# Design review: a minibinder for an oomycete nucleotide hydrolase

The target is oxidized purine nucleoside triphosphate hydrolase from Oomycota.

Target sequence: MLLVPLLPRKLLTLAFIVRDGIATNGRGKQVLLGMKKRGFGMGKWNGFGGKVEASDISIVAAAAREVREEANVIVKAEDLQSRGTLLFSFEGGKEVMEVHVFLTQQFSGEPSESDEMKPQWYDTTDIPFKSMWADDSFWLPHVLSGMSVHGHFHFAADEDTLLDHELQVSPAAED

Starting binder sequence: MSLDEEVAELVKEMKSKSQVADLLEELAEEMPLEELLEVVQKALPRLPEEKMKRLYEVGSFYYEVQQEAQARQ

The predicted pose of the binder on its target:
Amino acid sequence: MLLVPLLPRKLLTLAFIVRDGIATNGRGKQVLLGMKKRGFGMGKWNGFGGKVEASDISIVAAAAREVREEANVIVKAEDLQSRGTLLFSFEGGKEVMEVHVFLTQQFSGEPSESDEMKPQWYDTTDIPFKSMWADDSFWLPHVLSGMSVHGHFHFAADEDTLLDHELQVSPAAED
Amino acid sequence: MSLDEEVAELVKEMKSKSQVADLLEELAEEMPLEELLEVVQKALPRLPEEKMKRLYEVGSFYYEVQQEAQARQ
Repeated sequence: MLLVPLLPRKLLTLAFIVRDGIATNGRGKQVLLGMKKRGFGMGKWNGFGGKVEASDISIVAAAAREVREEANVIVKAEDLQSRGTLLFSFEGGKEVMEVHVFLTQQFSGEPSESDEMKPQWYDTTDIPFKSMWADDSFWLPHVLSGMSVHGHFHFAADEDTLLDHELQVSPAAED
Repeated sequence: MSLDEEVAELVKEMKSKSQVADLLEELAEEMPLEELLEVVQKALPRLPEEKMKRLYEVGSFYYEVQQEAQARQ
């Protein structure tokens, strides 16, 4: 059993935009990822998100704001579907990251590079897990297939070594 | 102590690429990109292999991002 450290929690969002796209045999889905250009997680591909700020009226509103800021596309908060909550802790860390995961197929505008992220569409069958946080391969496929995830991932201080984890996968509520 | 020596001492104690990236961003507020890269290059041979590789990787990525950002202007 992986215990969650008794530390303050920092609330964050992480949103994935999915579209129908051209894939092998003419059908498939794509997910929009961004290469983090600076700061925490620099050099890794991820979904779009960040800290929930005091000025955000809700967690889901923060998720919509971050997508607009980082990928230059508009997503309505009402179109973001919750896909669970993941906790992250690091050796020697002073806080636990509480990440609220969202999914949507509804967006407007064309993704474009920002100061924070360089967006790119990936086939969901060709996700660049080796260039992502080590936890993503455990849960992201479940989210993309319509499931919700709840768990805790514990990293070494190097941010690359996954030391331990616990994951629960459940059906997402239908619309 | 010279700046490259100070950078090397700081990097020796760092455990992640994110910490190194934060250091480089802080230094970039104090000097032009070319000067920053010279400091990084002088610091590299002062480091053990693991730390040297981390600084090199982060520095190279930082340079590429900054060059791309200037081209977007």

None of these binders has been made or assayed, so every structure and every effect on binding is a prediction.

## 1. Q66R

Q66R, in the binder's fourth helix, is predicted to be neutral. Neither glutamine nor arginine keeps up a contact with the target, so the added positive charge appears to have no partner. The starting design remains the incumbent.

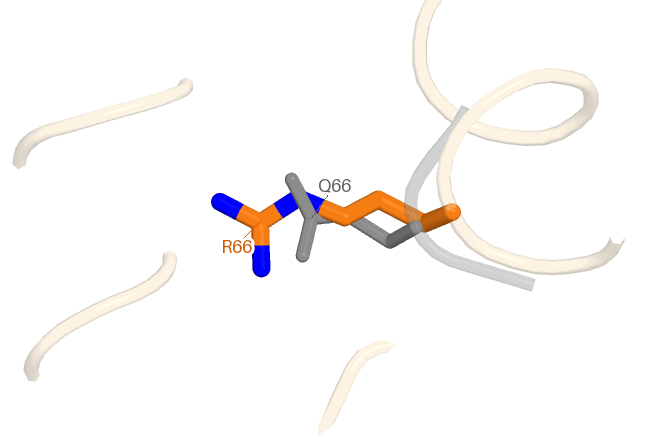
Q66R, with the old side chain in gray and the new one in orange; target residues, blue in close-ups, are too distant to be drawn here. Only one of the repeated predictions is pictured each time, with dashes for its possible hydrogen bonds; the discussion ignores those that don't recur across predictions.

## 2. E25D

With E25D in helix 2, predicted binding is much weaker. Binder E25 only grazes target R38 and G39, yet the aspartate variant cannot be placed reliably on the target. Since the charge is unchanged, the cost may come from aspartate's shorter reach or its poorer fit in a helix. E25 stays.

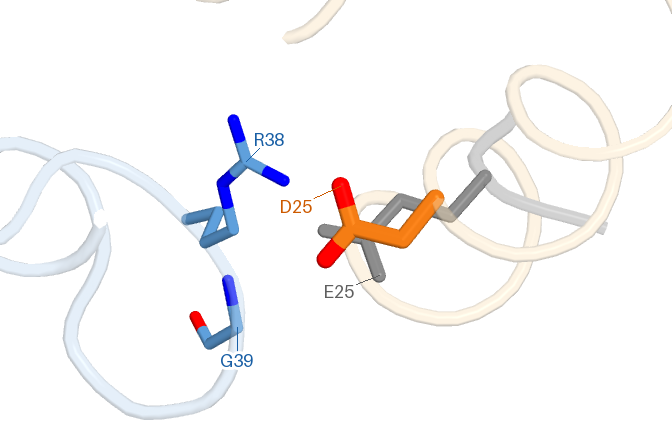
E25D beside target R38 and G39.

## 3. S16I

S16I, in the loop before helix 2, is expected to hurt badly. The incumbent's serine rests against target D158 and E159 and hydrogen bonds to E159. Isoleucine removes the hydroxyl and brings a branched hydrocarbon to this acidic patch, which may be why no dependable complex emerges. The mutation is dropped.

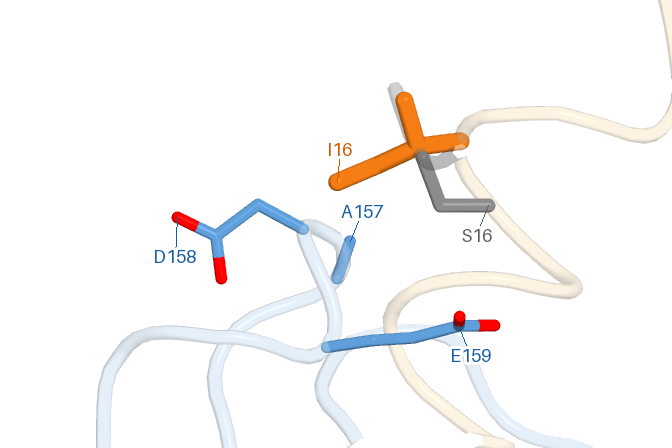
S16I overlaid on the incumbent's pose, with target A157, D158 and E159.

## 4. S16H

At the same loop position, S16H is predicted to be deleterious. The variant's placement is uncertain, so its contacts cannot be read. Histidine can donate a hydrogen bond, but its ring is probably too large to reproduce serine's approach to target E159. The incumbent stands.

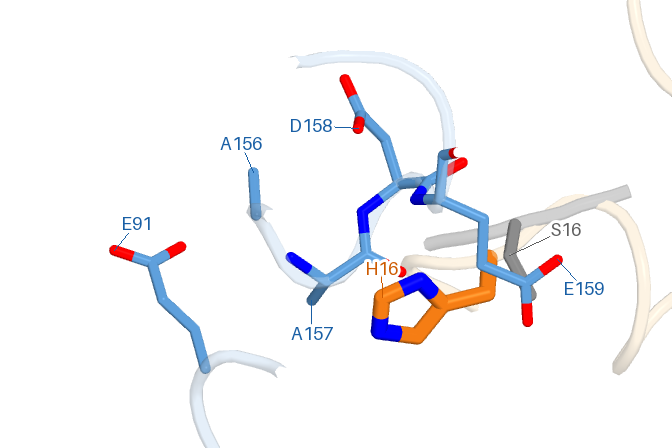
S16H overlaid on the incumbent's pose, with target E91 and A156 through E159.

## 5. S16T

Predicted binding is much weaker with S16T. Threonine retains a hydroxyl that could in principle reach target E159, yet the variant has no well-defined binding mode. A hydroxyl alone therefore seems insufficient, and the extra methyl may crowd the contact or alter the binder's loop. Serine is retained.

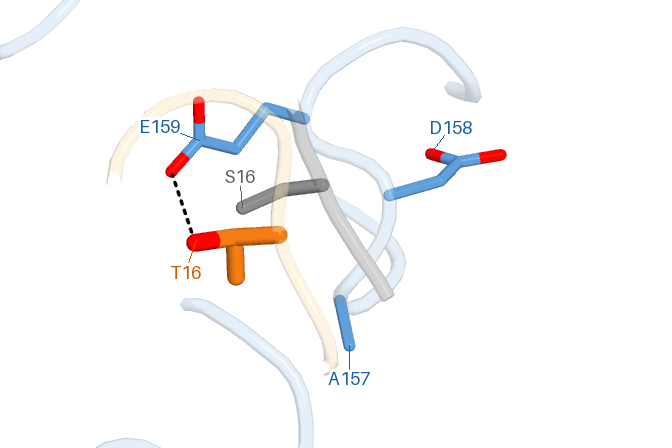
S16T near target A157, D158 and E159.

## 6. E25W

E25W, in helix 2, is expected to make little difference. Tryptophan lies against target R38, where glutamate only brushes R38 and G39. The new packing may simply offset the loss of a weak attraction to the arginine. Binder position 25 apparently needs no negative charge, but without a gain the incumbent is unchanged.

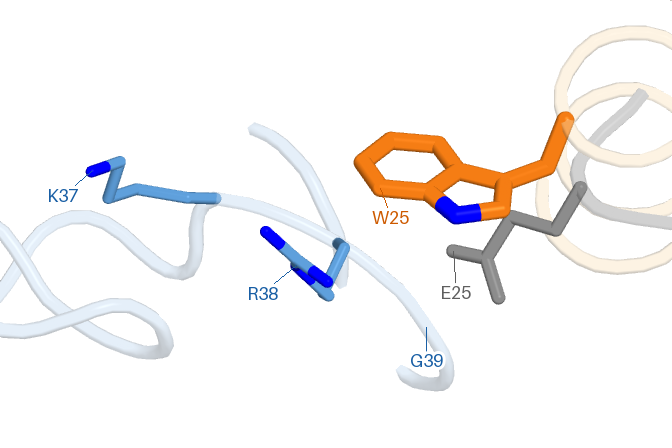
E25W with target K37, R38 and G39.

## 7. S18L

S18L, near the start of helix 2, is predicted to be strongly deleterious. Like its binder neighbor S16, S18 hydrogen bonds to target E159. A leucine side chain cannot make that bond and needs more room, and either could explain why the variant finds no convincing position on the target. It is set aside.

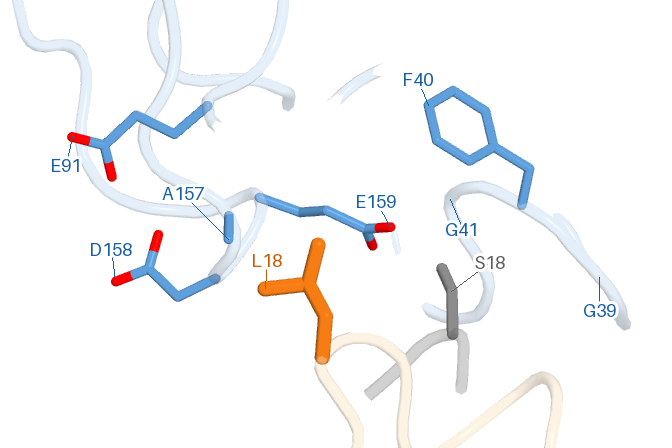
S18L superposed on the incumbent's pose, among target G39 through G41, E91 and A157 through E159.

## 8. E25P

The helix 2 mutation E25P makes predicted binding far weaker. The light contact with target G39 and R38 gives way to an unreliable model of the complex. Proline and aspartate both suit a helix poorly, whereas the tolerated tryptophan fits one reasonably well, suggesting that this position mainly needs to preserve the helix. The incumbent keeps glutamate.

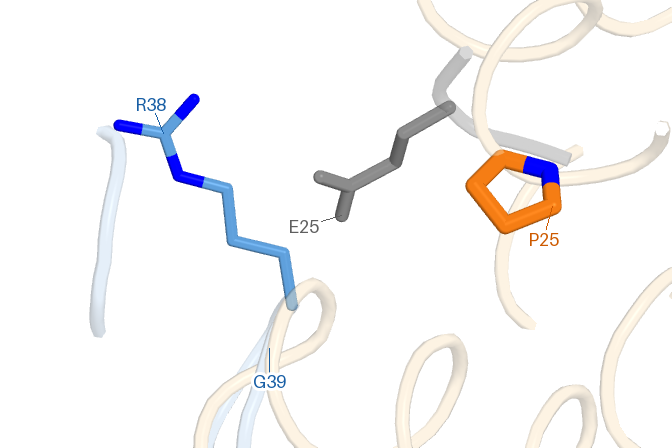
E25P superposed on the incumbent's pose, next to target R38 and G39.

## 9. S18V

S18V, also in helix 2, is expected to hurt a great deal. Valine is smaller than leucine, but this variant likewise has no trustworthy placement. Both replace the hydroxyl that bonds to target E159 with a larger nonpolar group, so the lost bond and added bulk cannot be separated as causes. S18 stays.

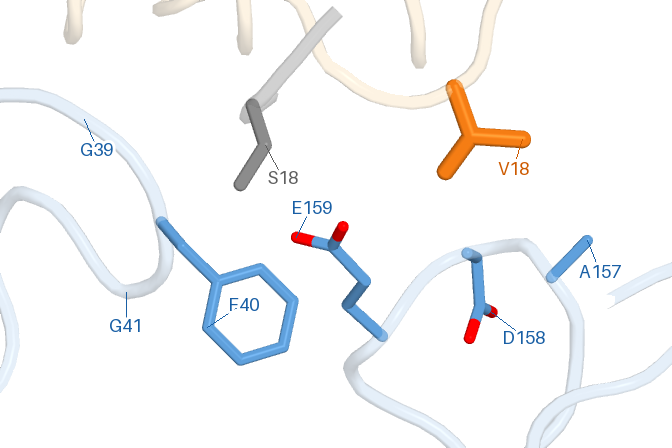
S18V laid over the incumbent's pose, with target G39 through G41 and A157 through E159.

## 10. S16M

Back in the binder's loop, S16M is predicted to be highly deleterious. How the variant would sit on the target is unclear. Methionine is flexible and unbranched, so branching cannot account for all the losses at this position. More likely, the space beside target D158 and E159 suits nothing larger than serine. The incumbent holds.

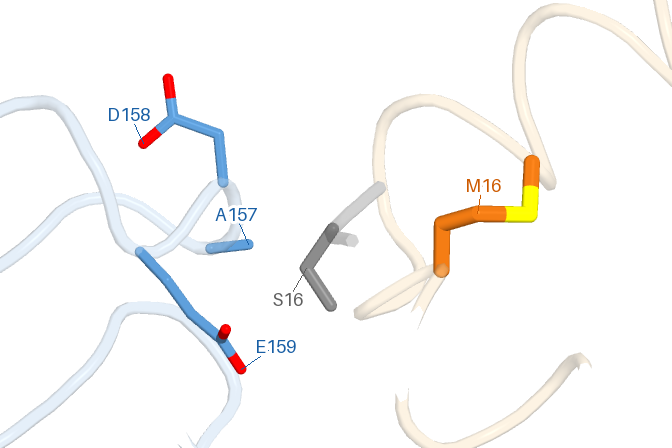
S16M laid over the incumbent's pose, with target A157, D158 and E159.

## 11. A21G

A21G in helix 2 gives much weaker predicted binding. The alanine methyl sits against target M42, and without it the complex is no longer modelled with confidence. Glycine both removes that nonpolar contact and tends to loosen helices, and either effect may contribute. The starting design is still the incumbent.

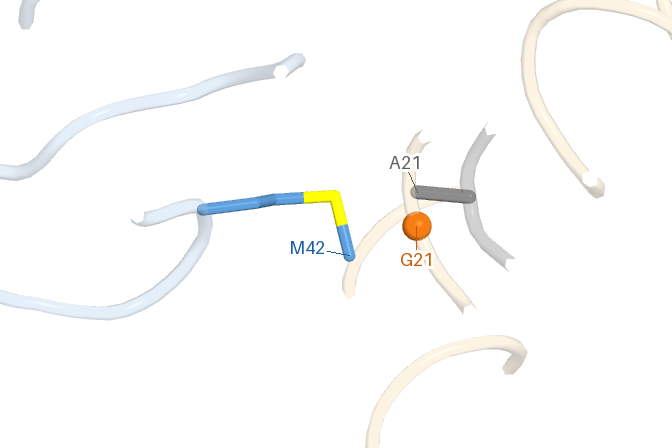
A21G placed on the incumbent's pose, beside target M42.

## 12. D22Y

D22Y in helix 2 gives much stronger predicted binding. Aspartate has no lasting contact with the target, whereas tyrosine lies against target G39 and hydrogen bonds to the backbone of F40. Glycine leaves the main chain exposed, so this target loop plausibly suits a flat ring carrying a polar group. The D22Y variant becomes the incumbent.

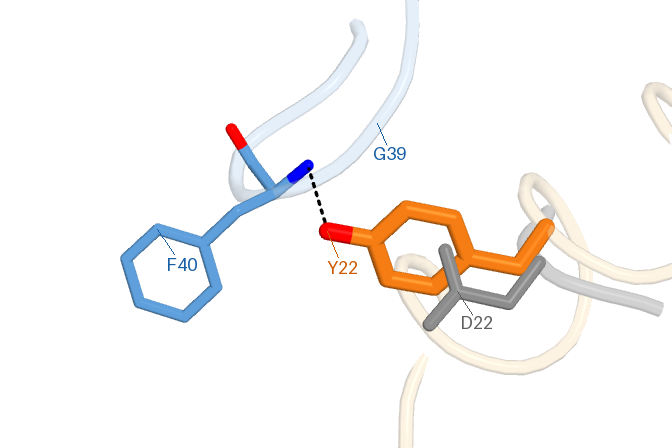
D22Y with target G39 and F40.

## 13. A21Y

A21Y, at the adjacent helix 2 position, is expected to help. Alanine reaches only target M42; tyrosine keeps that contact and extends to R38 and G39. Hydrogen bonds to the target backbone are lost elsewhere, from binder S18 to G41 and from binder E25 to G39, but the broader packing appears to outweigh them. The incumbent now carries A21Y and D22Y.

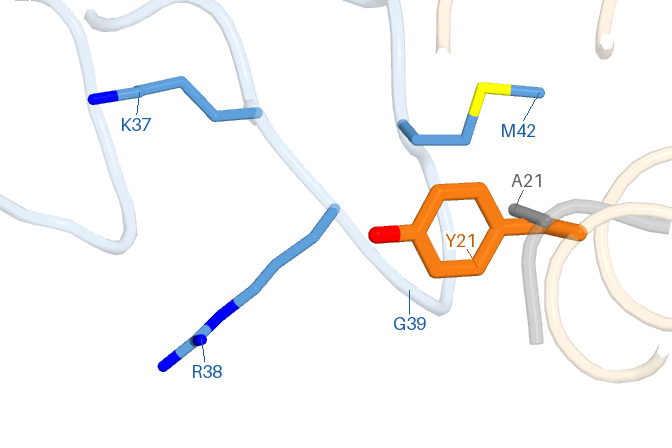
A21Y with target K37, R38, G39 and M42.

## 14. Q41K

Q41K, in the binder's third helix, is predicted to be beneficial. Neither residue makes a persistent contact with the target, so the contacts do not explain the result. An effect on overall charge or on the binder's own fold is possible but unproven. Q41K joins the two tyrosines in the incumbent.

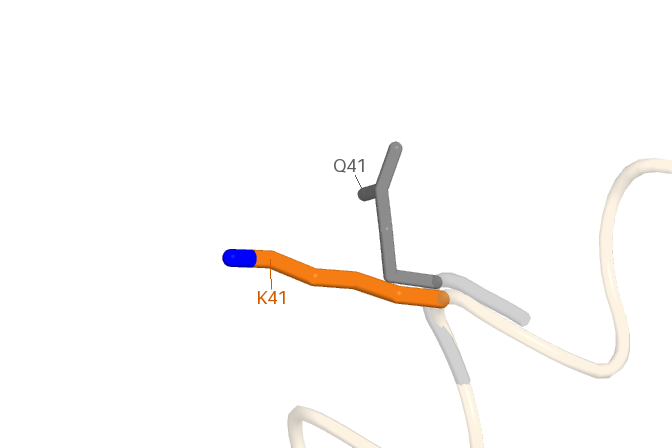
Q41K, with no target residue near enough to be drawn.

## 15. S16G

With the loop mutation S16G, predicted binding is weaker. Glycine only skims target A157, D158 and E159, giving up serine's packing and its hydrogen bond to E159. The backbone of binder S18 gains a bond to E159, while binder K17 comes close to the like-charged target K44. Small size seems to preserve the binding mode without replacing what the hydroxyl provides. The mutation is not kept.

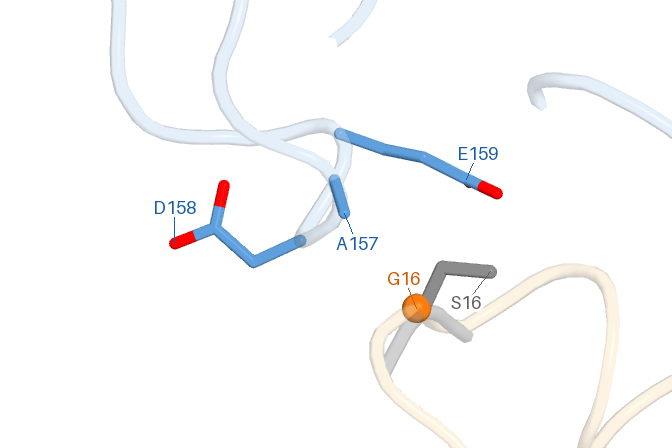
S16G near target A157, D158 and E159.

## 16. Y21A

Y21A, which restores the original helix 2 residue, is expected to hurt. Alanine touches target M42 but not R38 or G39. Binder S18 and E25 recover their bonds to the backbone of target G41 and G39, and E25 settles against R38. However, binder K17 loses its packing with target M42, as does binder R72 with target E113. The result supports the reading that tyrosine's coverage is worth more than those bonds, and Y21 stays.

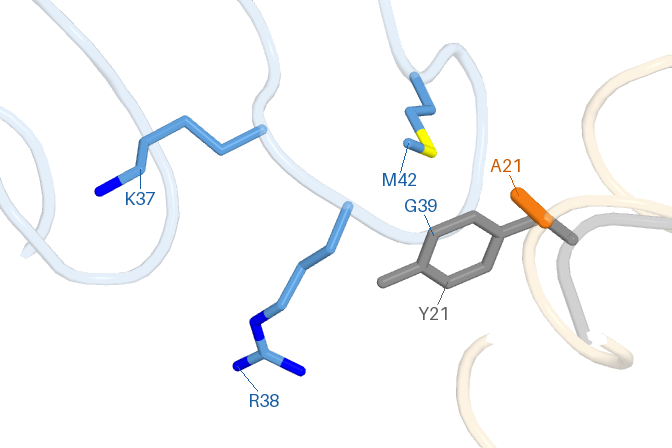
Y21A with target K37, R38, G39 and M42.

## 17. K15I

K15I, in the loop before helix 2, is predicted to be strongly deleterious. The incumbent's lysine leans on target A157, while the isoleucine variant has no dependable bound position. Losing a positive charge near the acidic target stretch from D158 to D160 may matter, as may branching close to the loop's backbone. The incumbent is unchanged.

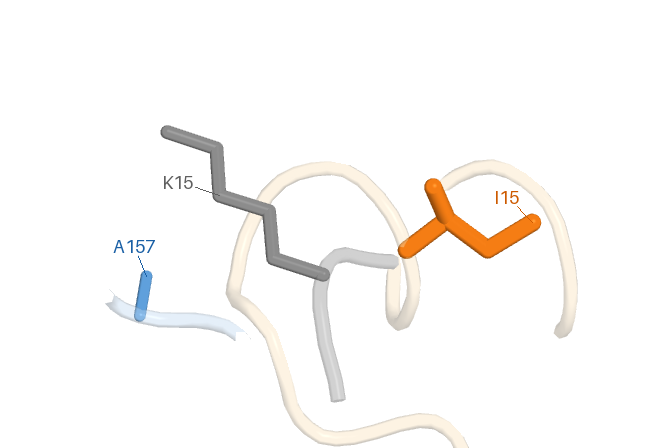
K15I overlaid on the incumbent's pose, beside target A157.

## 18. K15F

Predicted binding is far weaker with K15F at the same loop position. Phenylalanine might seem a reasonable partner for target A157, but the complex is again poorly defined. With both aliphatic and aromatic replacements disfavored, lysine's charge or flexibility probably counts for more than hydrophobic surface. K15 is retained.

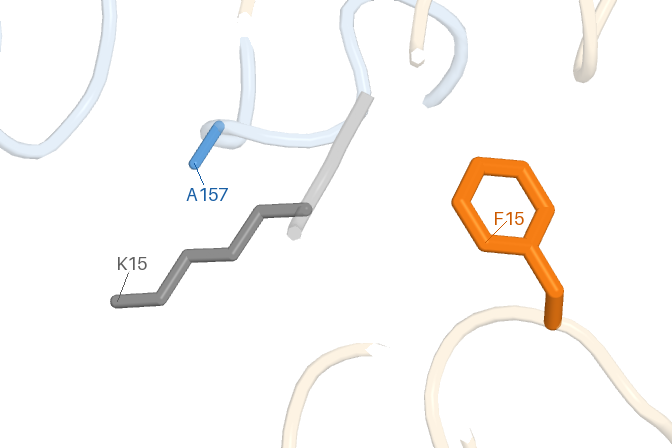
K15F overlaid on the incumbent's pose, beside target A157.

## The final design

The best design is the incumbent from trial 14, carrying A21Y, D22Y and Q41K. Its predicted binding is much stronger than that of the start, and its interface is modelled with confidence.

Final binder sequence: MSLDEEVAELVKEMKSKSQVYYLLEELAEEMPLEELLEVVKKALPRLPEEKMKRLYEVGSFYYEVQQEAQARQ

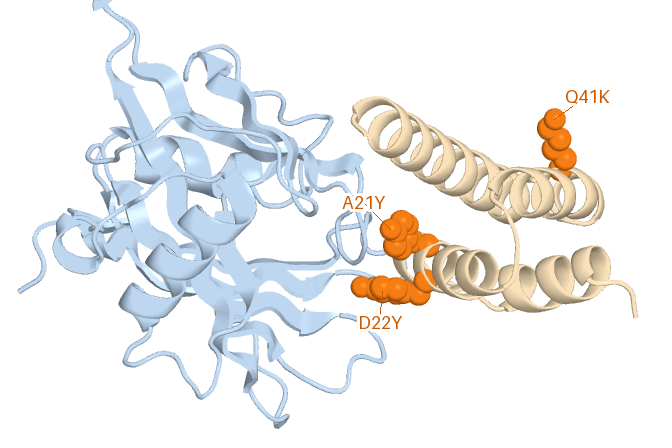
The whole final complex, with the target in pale blue, the binder in pale orange and the side chains that differ from the start as orange spheres.

## What this target wants from a binder

The predictions favor aromatic coverage of the target loop from R38 to M42. Binder Y22, which brings the largest predicted gain, covers G39 and hydrogen bonds to the F40 backbone, while binder Y21 spans R38, G39 and M42.

At the target's acidic loop, they favor small hydrogen bond donors. Binder S16 and S18 both engage target E159, and every replacement tried is expected to hurt. Lysine is preferred at binder position 15, against target A157. Lysine is also favored at binder position 41, for reasons the contacts do not reveal.

Helix 4 completes the modelled interface. Binder F61 sits among target M35, K37, M42 and G43, flanked by binder V58 on M42 and V65 on K37. Binder R72 forms a salt bridge with target E113, which also lies near the like-charged binder E68. None of these positions is varied here, so their best side chains remain unknown.

The predictions argue against anything larger than serine at binder positions 16 and 18, hydrophobic replacements at 15, glycine at 16 or 21, and poor helix formers such as proline or aspartate at 25.